Scientist: A phenylalanine on a target helix sits among several nonpolar side chains of our binder. The target is the ParE toxin of a parDE type II toxin-antitoxin system from Chitinophagaceae.

Its sequence is: MQINYTTDAFYALIQLVNYIESKNTQGAGLRWLSRFEKFLERKLKSASQIKLCNNIAFQQLNLRCIYFNEWIVAFSVYEDSVLIEALLHKSRISD

The starting minibinder, 92 residues long, is: MSEEERHRRIDAVIPISDDMSLRIKISNKSLRIIFRHGDIEERPVFSKDSSEDEFEDMIDEFKRLSGSPSAFNAKAVYAAIIAWRIFKRFKQ

Structure prediction before any mutation:
């Protein structure tokens, strides 16, 4: 499964990695990134079976959601790829 | 734009300071990182055959061209590293 990012999701990932680095020991951001990448590969193998997000606005955009720690990953499914469209803290979204 | 192009294209500007920035362009075939600092502009391009050493050399060169020890900041470094990882994971 090819995993792609929108430019907005790329910006969000940069901000998140830097946030984690700023709050933890040196190198924590890249270690978190490695764990996040493995999580995506594992969870998105069956991306088309994942339900739409509970949030109404994301649901109306046909986005599916998975959760990594405190973070929501919102994505779209295509024939041979997944597009990560948003990455945000779970406290920033209501169901 | 084709669905494939939409899925695989990133074109992001990462401001570093008033006169210094990166522009990062990712496609399925190449990674281009455009460094600007005043009148200086460097536009390296990486392919799937490019080595991590070549990428790290680019980072070192951008730090040198920034002119001071902390001018090329951690956010810019991590932006480039994330772009490199996204690009290298893309399968042709």
């Amino acid at each position: 499964m090819q995993i792609n990012y929108t430019t907005d999701a790329f910006y969000a990932l940069i901000q998140l990695v830097n946030y984690i680095e700023s709050k933890n020991t040196q190198g924590a951001g890249l270690r978190w990134l490695s764990r996040f990448e493995k999580f995506l590969e594992r969870k998105l193998k069956s991306a088309s079976q994942i339900k739409l997000c509970n949030n109404i606005a994301f649901q109306q955009l046909n986005l599916r959601c998975i959760y990594f720690n405190e973070w929501i990953v919102a994505f779209s499914v295509y024939e041979d790829s997944v597009l990560i469209e948003a990455l945000l803290h779970k406290s920033r979204i209501s169901d | 734009m084709s669905e494939e192009e939409r899925h695989r294209r990133i074109d992001a500007v990462i401001p570093i300071s008033d006169d210094m920035s990166l522009r990062i362009k990712i496609s399925n075939k190449s990674l281009r990182i455009i460094f600007r600092h005043g009148d200086i502009e460097e536009r390296p391009v990486f392919s799937k055959d490019s080595s991590e050493d070549e990428f790290e050399d680019m980072i070192d060169e951008f730090k040198r061209l920034s002119g001071s020890p902390s001018a090329f900041n951690a956010k810019a470094v991590y932006a480039a590293i994330i772009a490199w990882r996204i690009f290298k994971r893309f399968k042709q």

How do they fit together?

Colleague: That phenylalanine is target F10, touched by binder I10, A12, I24, I82, A83 and I86. The binder's first strand runs past target Y5, T7 and Y11, while its third helix lies against the target's helices. These structures and all the binding changes are computed by a model, not measured. Each mutant is compared with the baseline, the best design so far.

Scientist: What does A79E do, in the binder's third helix?

Colleague: Predicted binding is far weaker. The alanine rests against target I14, and with glutamate there is no reliable model of the complex. A larger, charged side chain probably fits badly against that hydrocarbon surface.

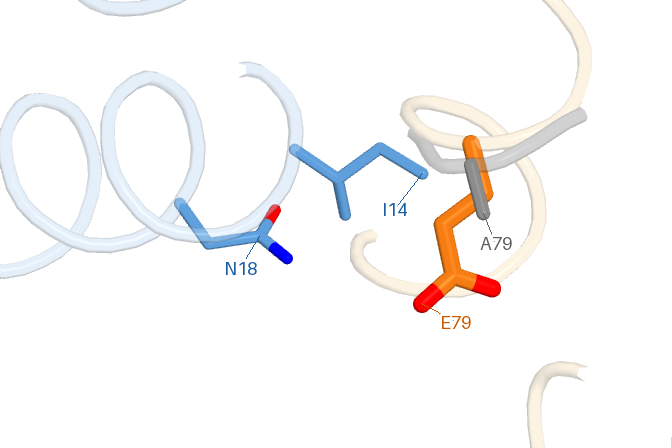
A79E near target I14 and N18, with the old side chain in gray, the new one in orange and target residues in blue. Dashes in these pictures mark polar contacts in a single prediction; the text goes by what most predictions agree on, which may be fewer bonds.

Scientist: And I14Y, in the binder's first strand?

Colleague: Computed binding drops sharply. The isoleucine packs against target Y11, whereas the tyrosine meets target I14 instead. Binder K75 loses its contact with that same target residue, though binder H7 gains a hydrogen bond to target Y78. The ring seems to disturb packing that suits a more compact side chain.

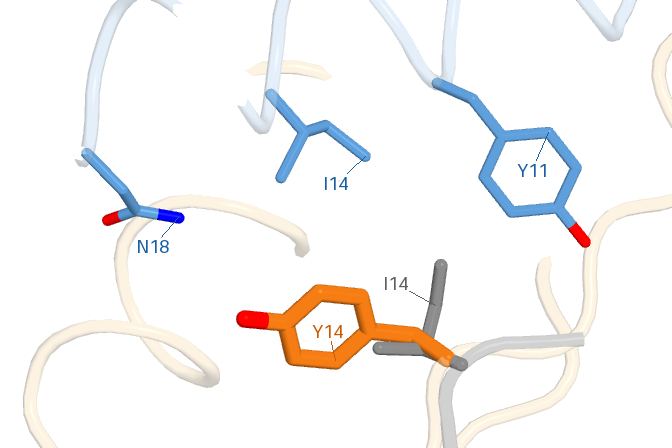
I14Y with target Y11, I14 and N18.

Scientist: What about reversing a charge on the third helix with K75E?

Colleague: Predicted binding is about the same. Lysine touches target I14 and N18, and glutamate keeps only N18. Neither forms a salt bridge with the target, which may explain why the charge matters little. The starting design remains the baseline.

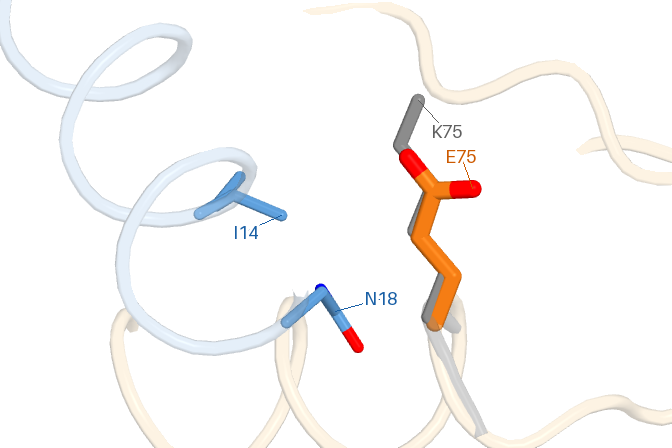
K75E beside target I14 and N18.

Scientist: How does A12W fare?

Colleague: It makes predicted binding much weaker. This alanine in the first strand tucks against target F10 and Y11, and the tryptophan version has no dependable placement on the target. There is probably too little room for its double ring.

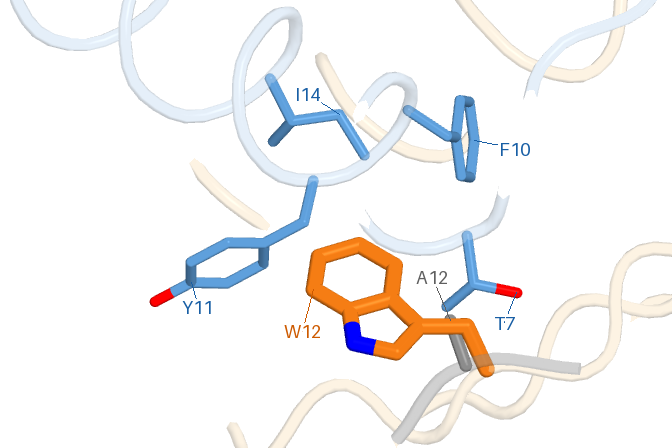
A12W with target T7, F10, Y11 and I14.

Scientist: And I10A, in the same strand?

Colleague: Computed binding goes down a long way. Isoleucine spans target Y5 and F10, but alanine reaches only F10. Binder K75 also comes away from target I14 and N18, while binder N28 picks up a hydrogen bond to target Q2. The longer side chain appears necessary to fill the space between the aromatic rings.

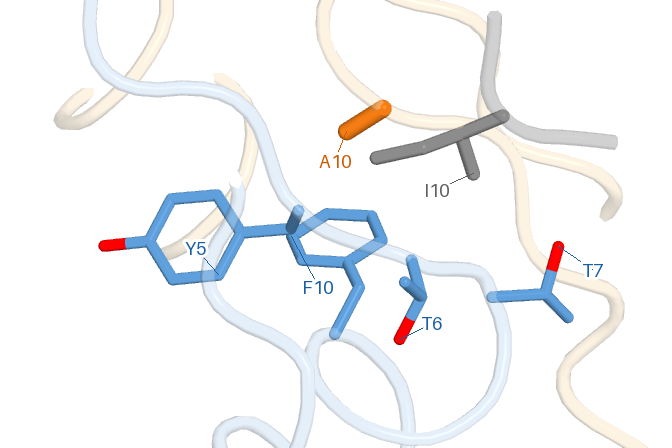
I10A with target Y5, T6, T7 and F10.

Scientist: What happens with Y78F in the binder's third helix?

Colleague: Predicted binding is stronger, and this mutant becomes the baseline. Both rings pack against target V17, N18, E21 and L30, but removing the hydroxyl removes a hydrogen bond to E21. Perhaps that bond does not repay the cost of taking polar groups out of water, so the plain ring suits this partly nonpolar patch better.

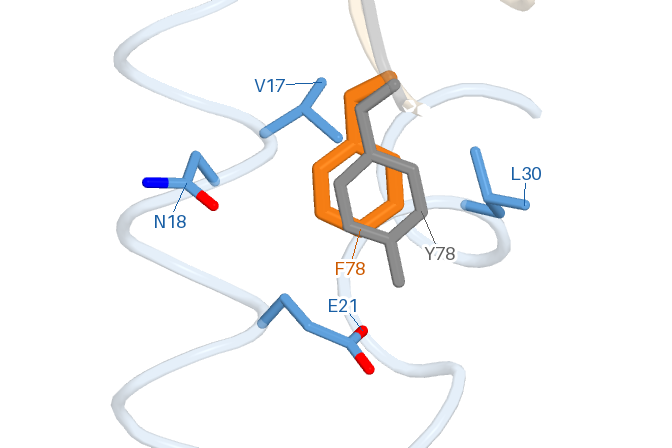
Y78F among target V17, N18, E21 and L30.

Scientist: With Y78F in place, what does K91Y do in the binder's tail?

Colleague: Computed binding goes down. The lysine's backbone hydrogen bond to target Q2 gives way to tyrosine packing on target N4 and bonding to the backbone of Y5. Binder F90 moves from target Q2 to I3 and Y5, and binder R89 forms a salt bridge with target E37. The tail evidently shifts, but the contacts alone do not explain why that is unfavorable.

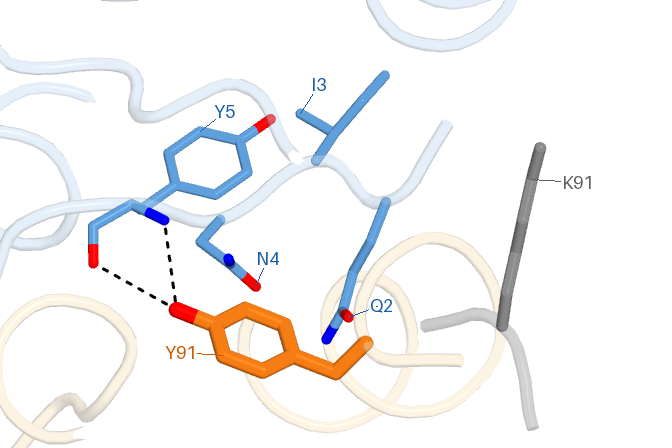
K91Y with target Q2, I3, N4 and Y5, the old binder laid onto the new pose.

Scientist: And S68G, in a binder loop?

Colleague: Predicted binding is essentially unchanged. Neither serine nor glycine makes lasting contact with the target, and any added flexibility seems to matter little.

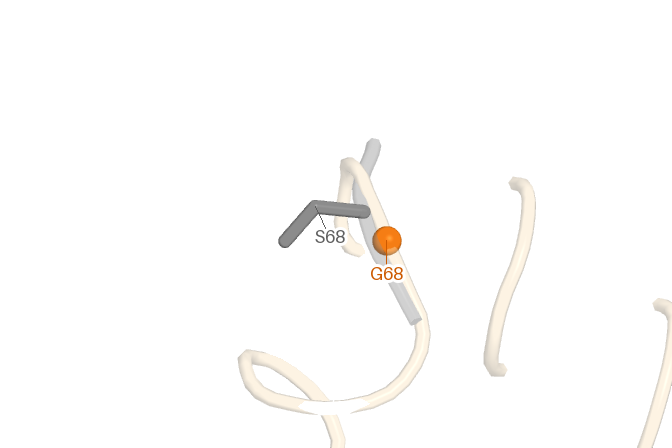
S68G, with no target residue close enough to be drawn.

Scientist: What about A12R?

Colleague: Here predicted binding is weaker. Arginine keeps the contacts with target F10 and Y11, adds T7 and makes a salt bridge with target D8. However, neighboring binder V13 loses its backbone hydrogen bond to target Y11. Together with the tryptophan result, this suggests that bulk here keeps the strand from seating properly.

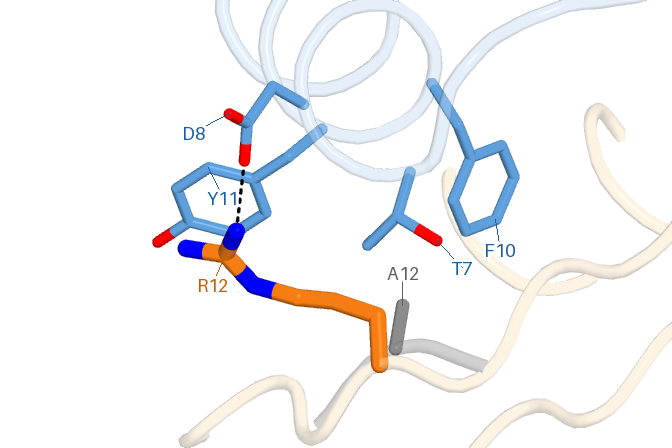
A12R with target T7, D8, F10 and Y11.

Scientist: How about E4Q, in the binder's first helix?

Colleague: Computed binding holds roughly steady. Glutamate packs on target Y78 and hydrogen-bonds to the backbone of target E79 and D80, but sits near D80's negative charge. Glutamine removes that repulsion and keeps only a hydrogen bond to D80. The gain and losses may cancel, and E4 stays.

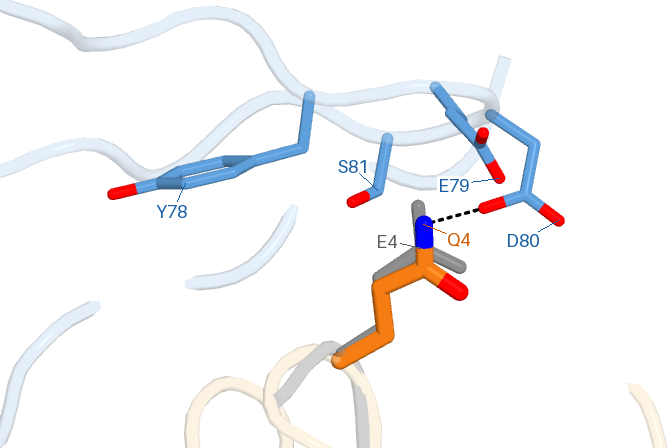
E4Q near target Y78, E79, D80 and S81.

Scientist: What does R8W+I86V give?

Colleague: Much weaker predicted binding. In the first helix, arginine grazes target Q2 and N4, while tryptophan finds no lasting partner. In the third, valine still touches target Y5 and F10, as isoleucine does, though with less bulk. Binder H7 leaves target Y78 and L83, binder F90 leaves target Q2, and binder R9 now touches target N4. The first helix may have shifted, but neither change can be blamed alone.

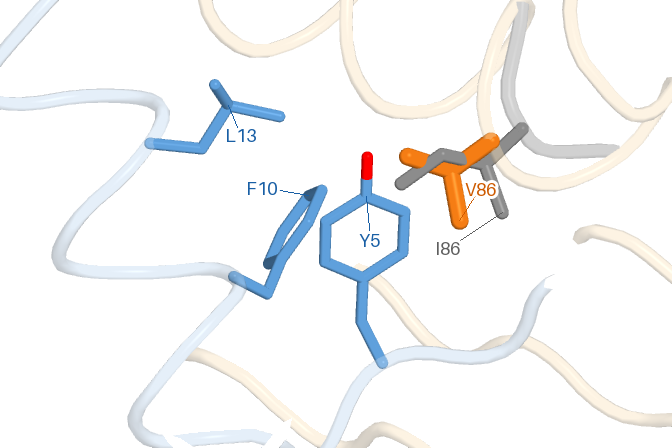
The I86V change with target Y5, F10 and L13.

Scientist: And A79W?

Colleague: Computed binding falls steeply. The alanine's contact with target I14 is replaced by a complex that cannot be modelled with confidence. Since both a charged and an aromatic replacement do this, lack of space is the likely common problem.

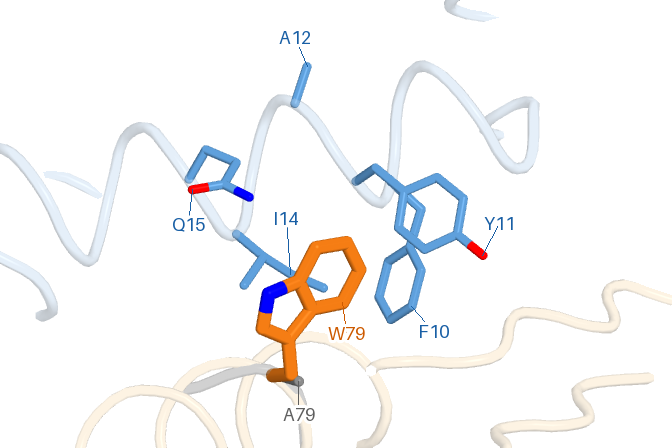
A79W laid onto the baseline's pose, with target F10, Y11, A12, I14 and Q15.

Scientist: What about I24F+A79T?

Colleague: Predicted binding is far weaker. In the second strand, phenylalanine loses the isoleucine's contact with target F10, which binder I26 now touches. Threonine still meets target I14, but adjacent binder F78 pulls away from target V17 and N18. Binder K91 loses its backbone bond to target Q2, and binder R8 gains a hydrogen bond to target S81. Crowding at position 79 would fit the earlier mutants, though either change could be responsible.

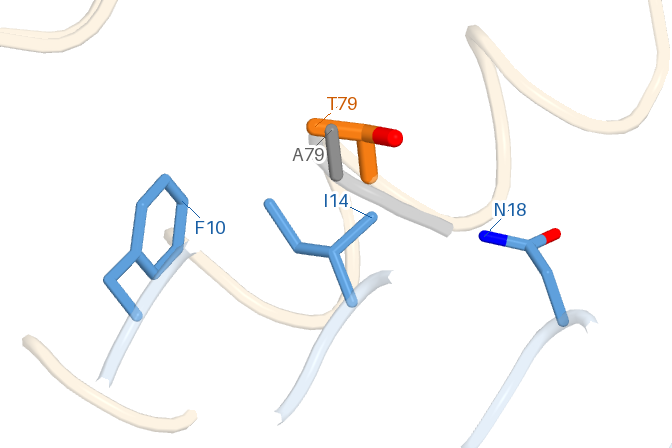
The A79T change with target F10, I14 and N18.

Scientist: What about A74S+F90M?

Colleague: Computed binding goes up, making this the baseline, with Y78F retained. In the third helix, alanine only brushes target N18, whereas serine's hydroxyl hydrogen-bonds to it. In the tail, methionine touches target Q2 more lightly than phenylalanine does, and neighboring binder R89 gains packing and a salt bridge with target E37. Both new polar interactions plausibly help, but the credit cannot be divided between the changes.

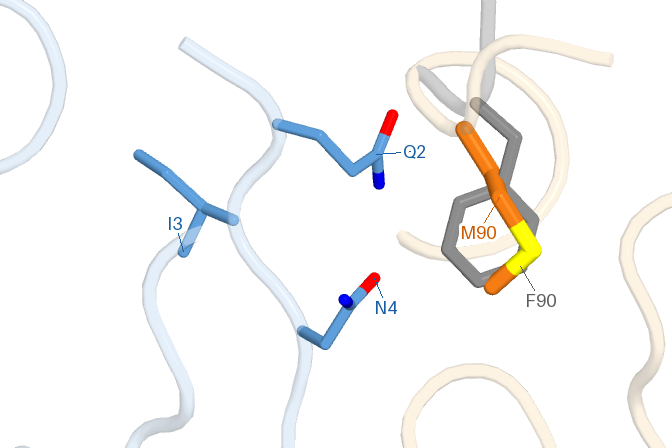
The F90M change with target Q2, I3 and N4.

Scientist: On that baseline, how does E3P+R85A do?

Colleague: Predicted binding is weaker. Proline in the first helix gives up the glutamate's packing on target Y78. In the third helix, arginine lies against target L33, hydrogen-bonds to S34 and forms a salt bridge with E37, while alanine scarcely reaches E37. Losing those interactions is a plausible cause, although the proline may contribute too.

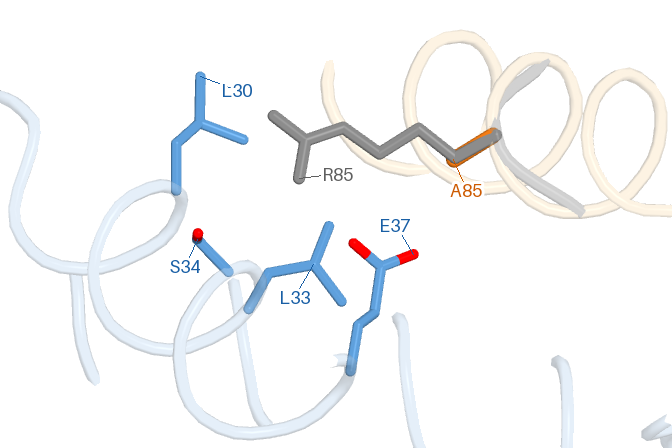
The R85A change with target L30, L33, S34 and E37.

Scientist: And M90D?

Colleague: Computed binding goes down. Methionine only skims target Q2, while aspartate packs against it and hydrogen-bonds to it, so the contacts do not explain the decline. One possibility is that drawing a charged group partly out of water costs more than the bond returns.

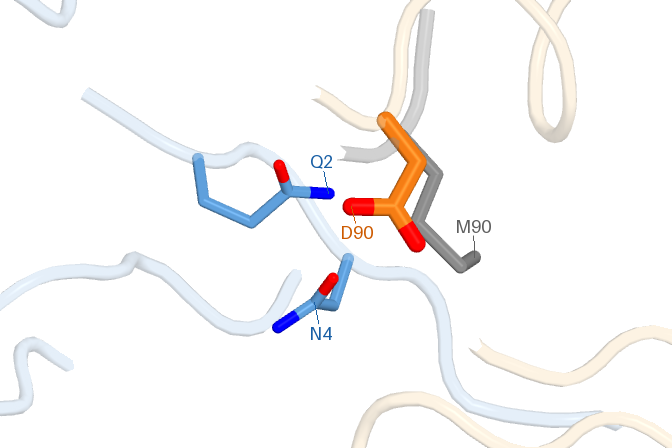
M90D beside target Q2 and N4.

Scientist: What does R8K do?

Colleague: It leaves predicted binding about where it is. Arginine brushes target Q2 and N4, lysine brushes only N4, and binder H7 gains a hydrogen bond to target Y78. Either positive side chain seems acceptable at this edge, and R8 stays.

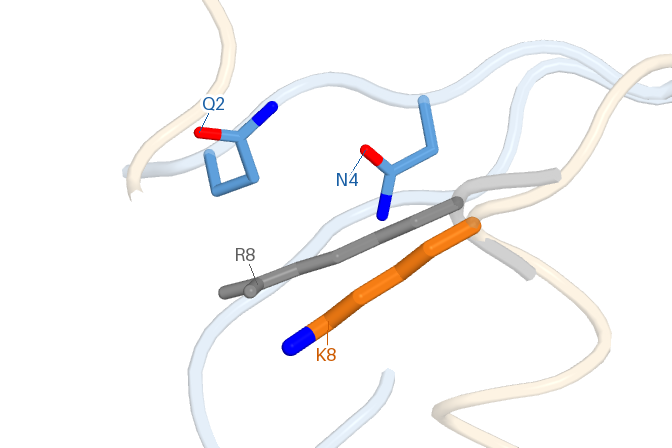
R8K near target Q2 and N4.

Scientist: Which design comes out best overall?

Colleague: The one carrying A74S+Y78F+F90M. Its predicted binding is far stronger than the starting design's, and its interface is modelled with confidence.

Its sequence is: MSEEERHRRIDAVIPISDDMSLRIKISNKSLRIIFRHGDIEERPVFSKDSSEDEFEDMIDEFKRLSGSPSAFNSKAVFAAIIAWRIFKRMKQ

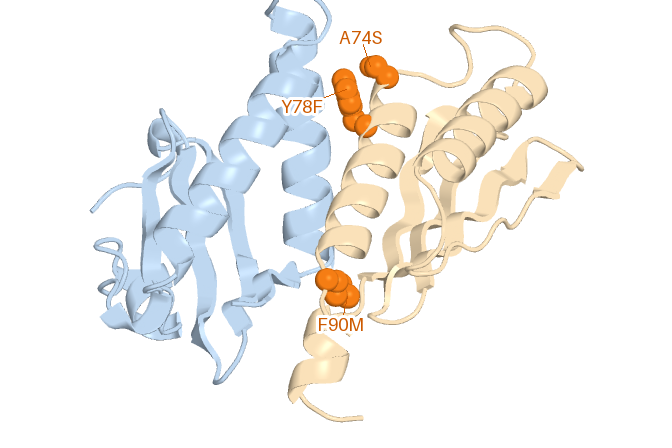
The whole final complex, with the target in pale blue, the binder in pale orange and side chains that differ from the start as orange spheres.

Scientist: So what does this target want from a binder?

Colleague: The predictions favor closely fitted nonpolar packing around target Y5, F10, Y11 and I14. That means isoleucine at binder positions 10 and 14 and small alanines at 12 and 79. Binder I24, I82, A83 and I86 complete the cluster, though none is tested alone. The backbone hydrogen bonds from binder D11, V13 and K91 to target T7, Y11 and Q2 look worth preserving.

Against target V17 and L30, the predictions favor phenylalanine over tyrosine at binder position 78. Around that core, the best design offers S74 to target N18, R85 to target S34 and E37, and R89 to target E37 and E41, although their individual contributions are not isolated. Binder positions 4, 8, 68 and 75 tolerate the replacements tried.

The predictions argue against bulk at binder positions 12 and 79, trimming I10 to alanine, tyrosine at 14 or 91, and aspartate at 90. On this surface, they favor keeping the fit over adding a hydrogen bond or salt bridge that disturbs it.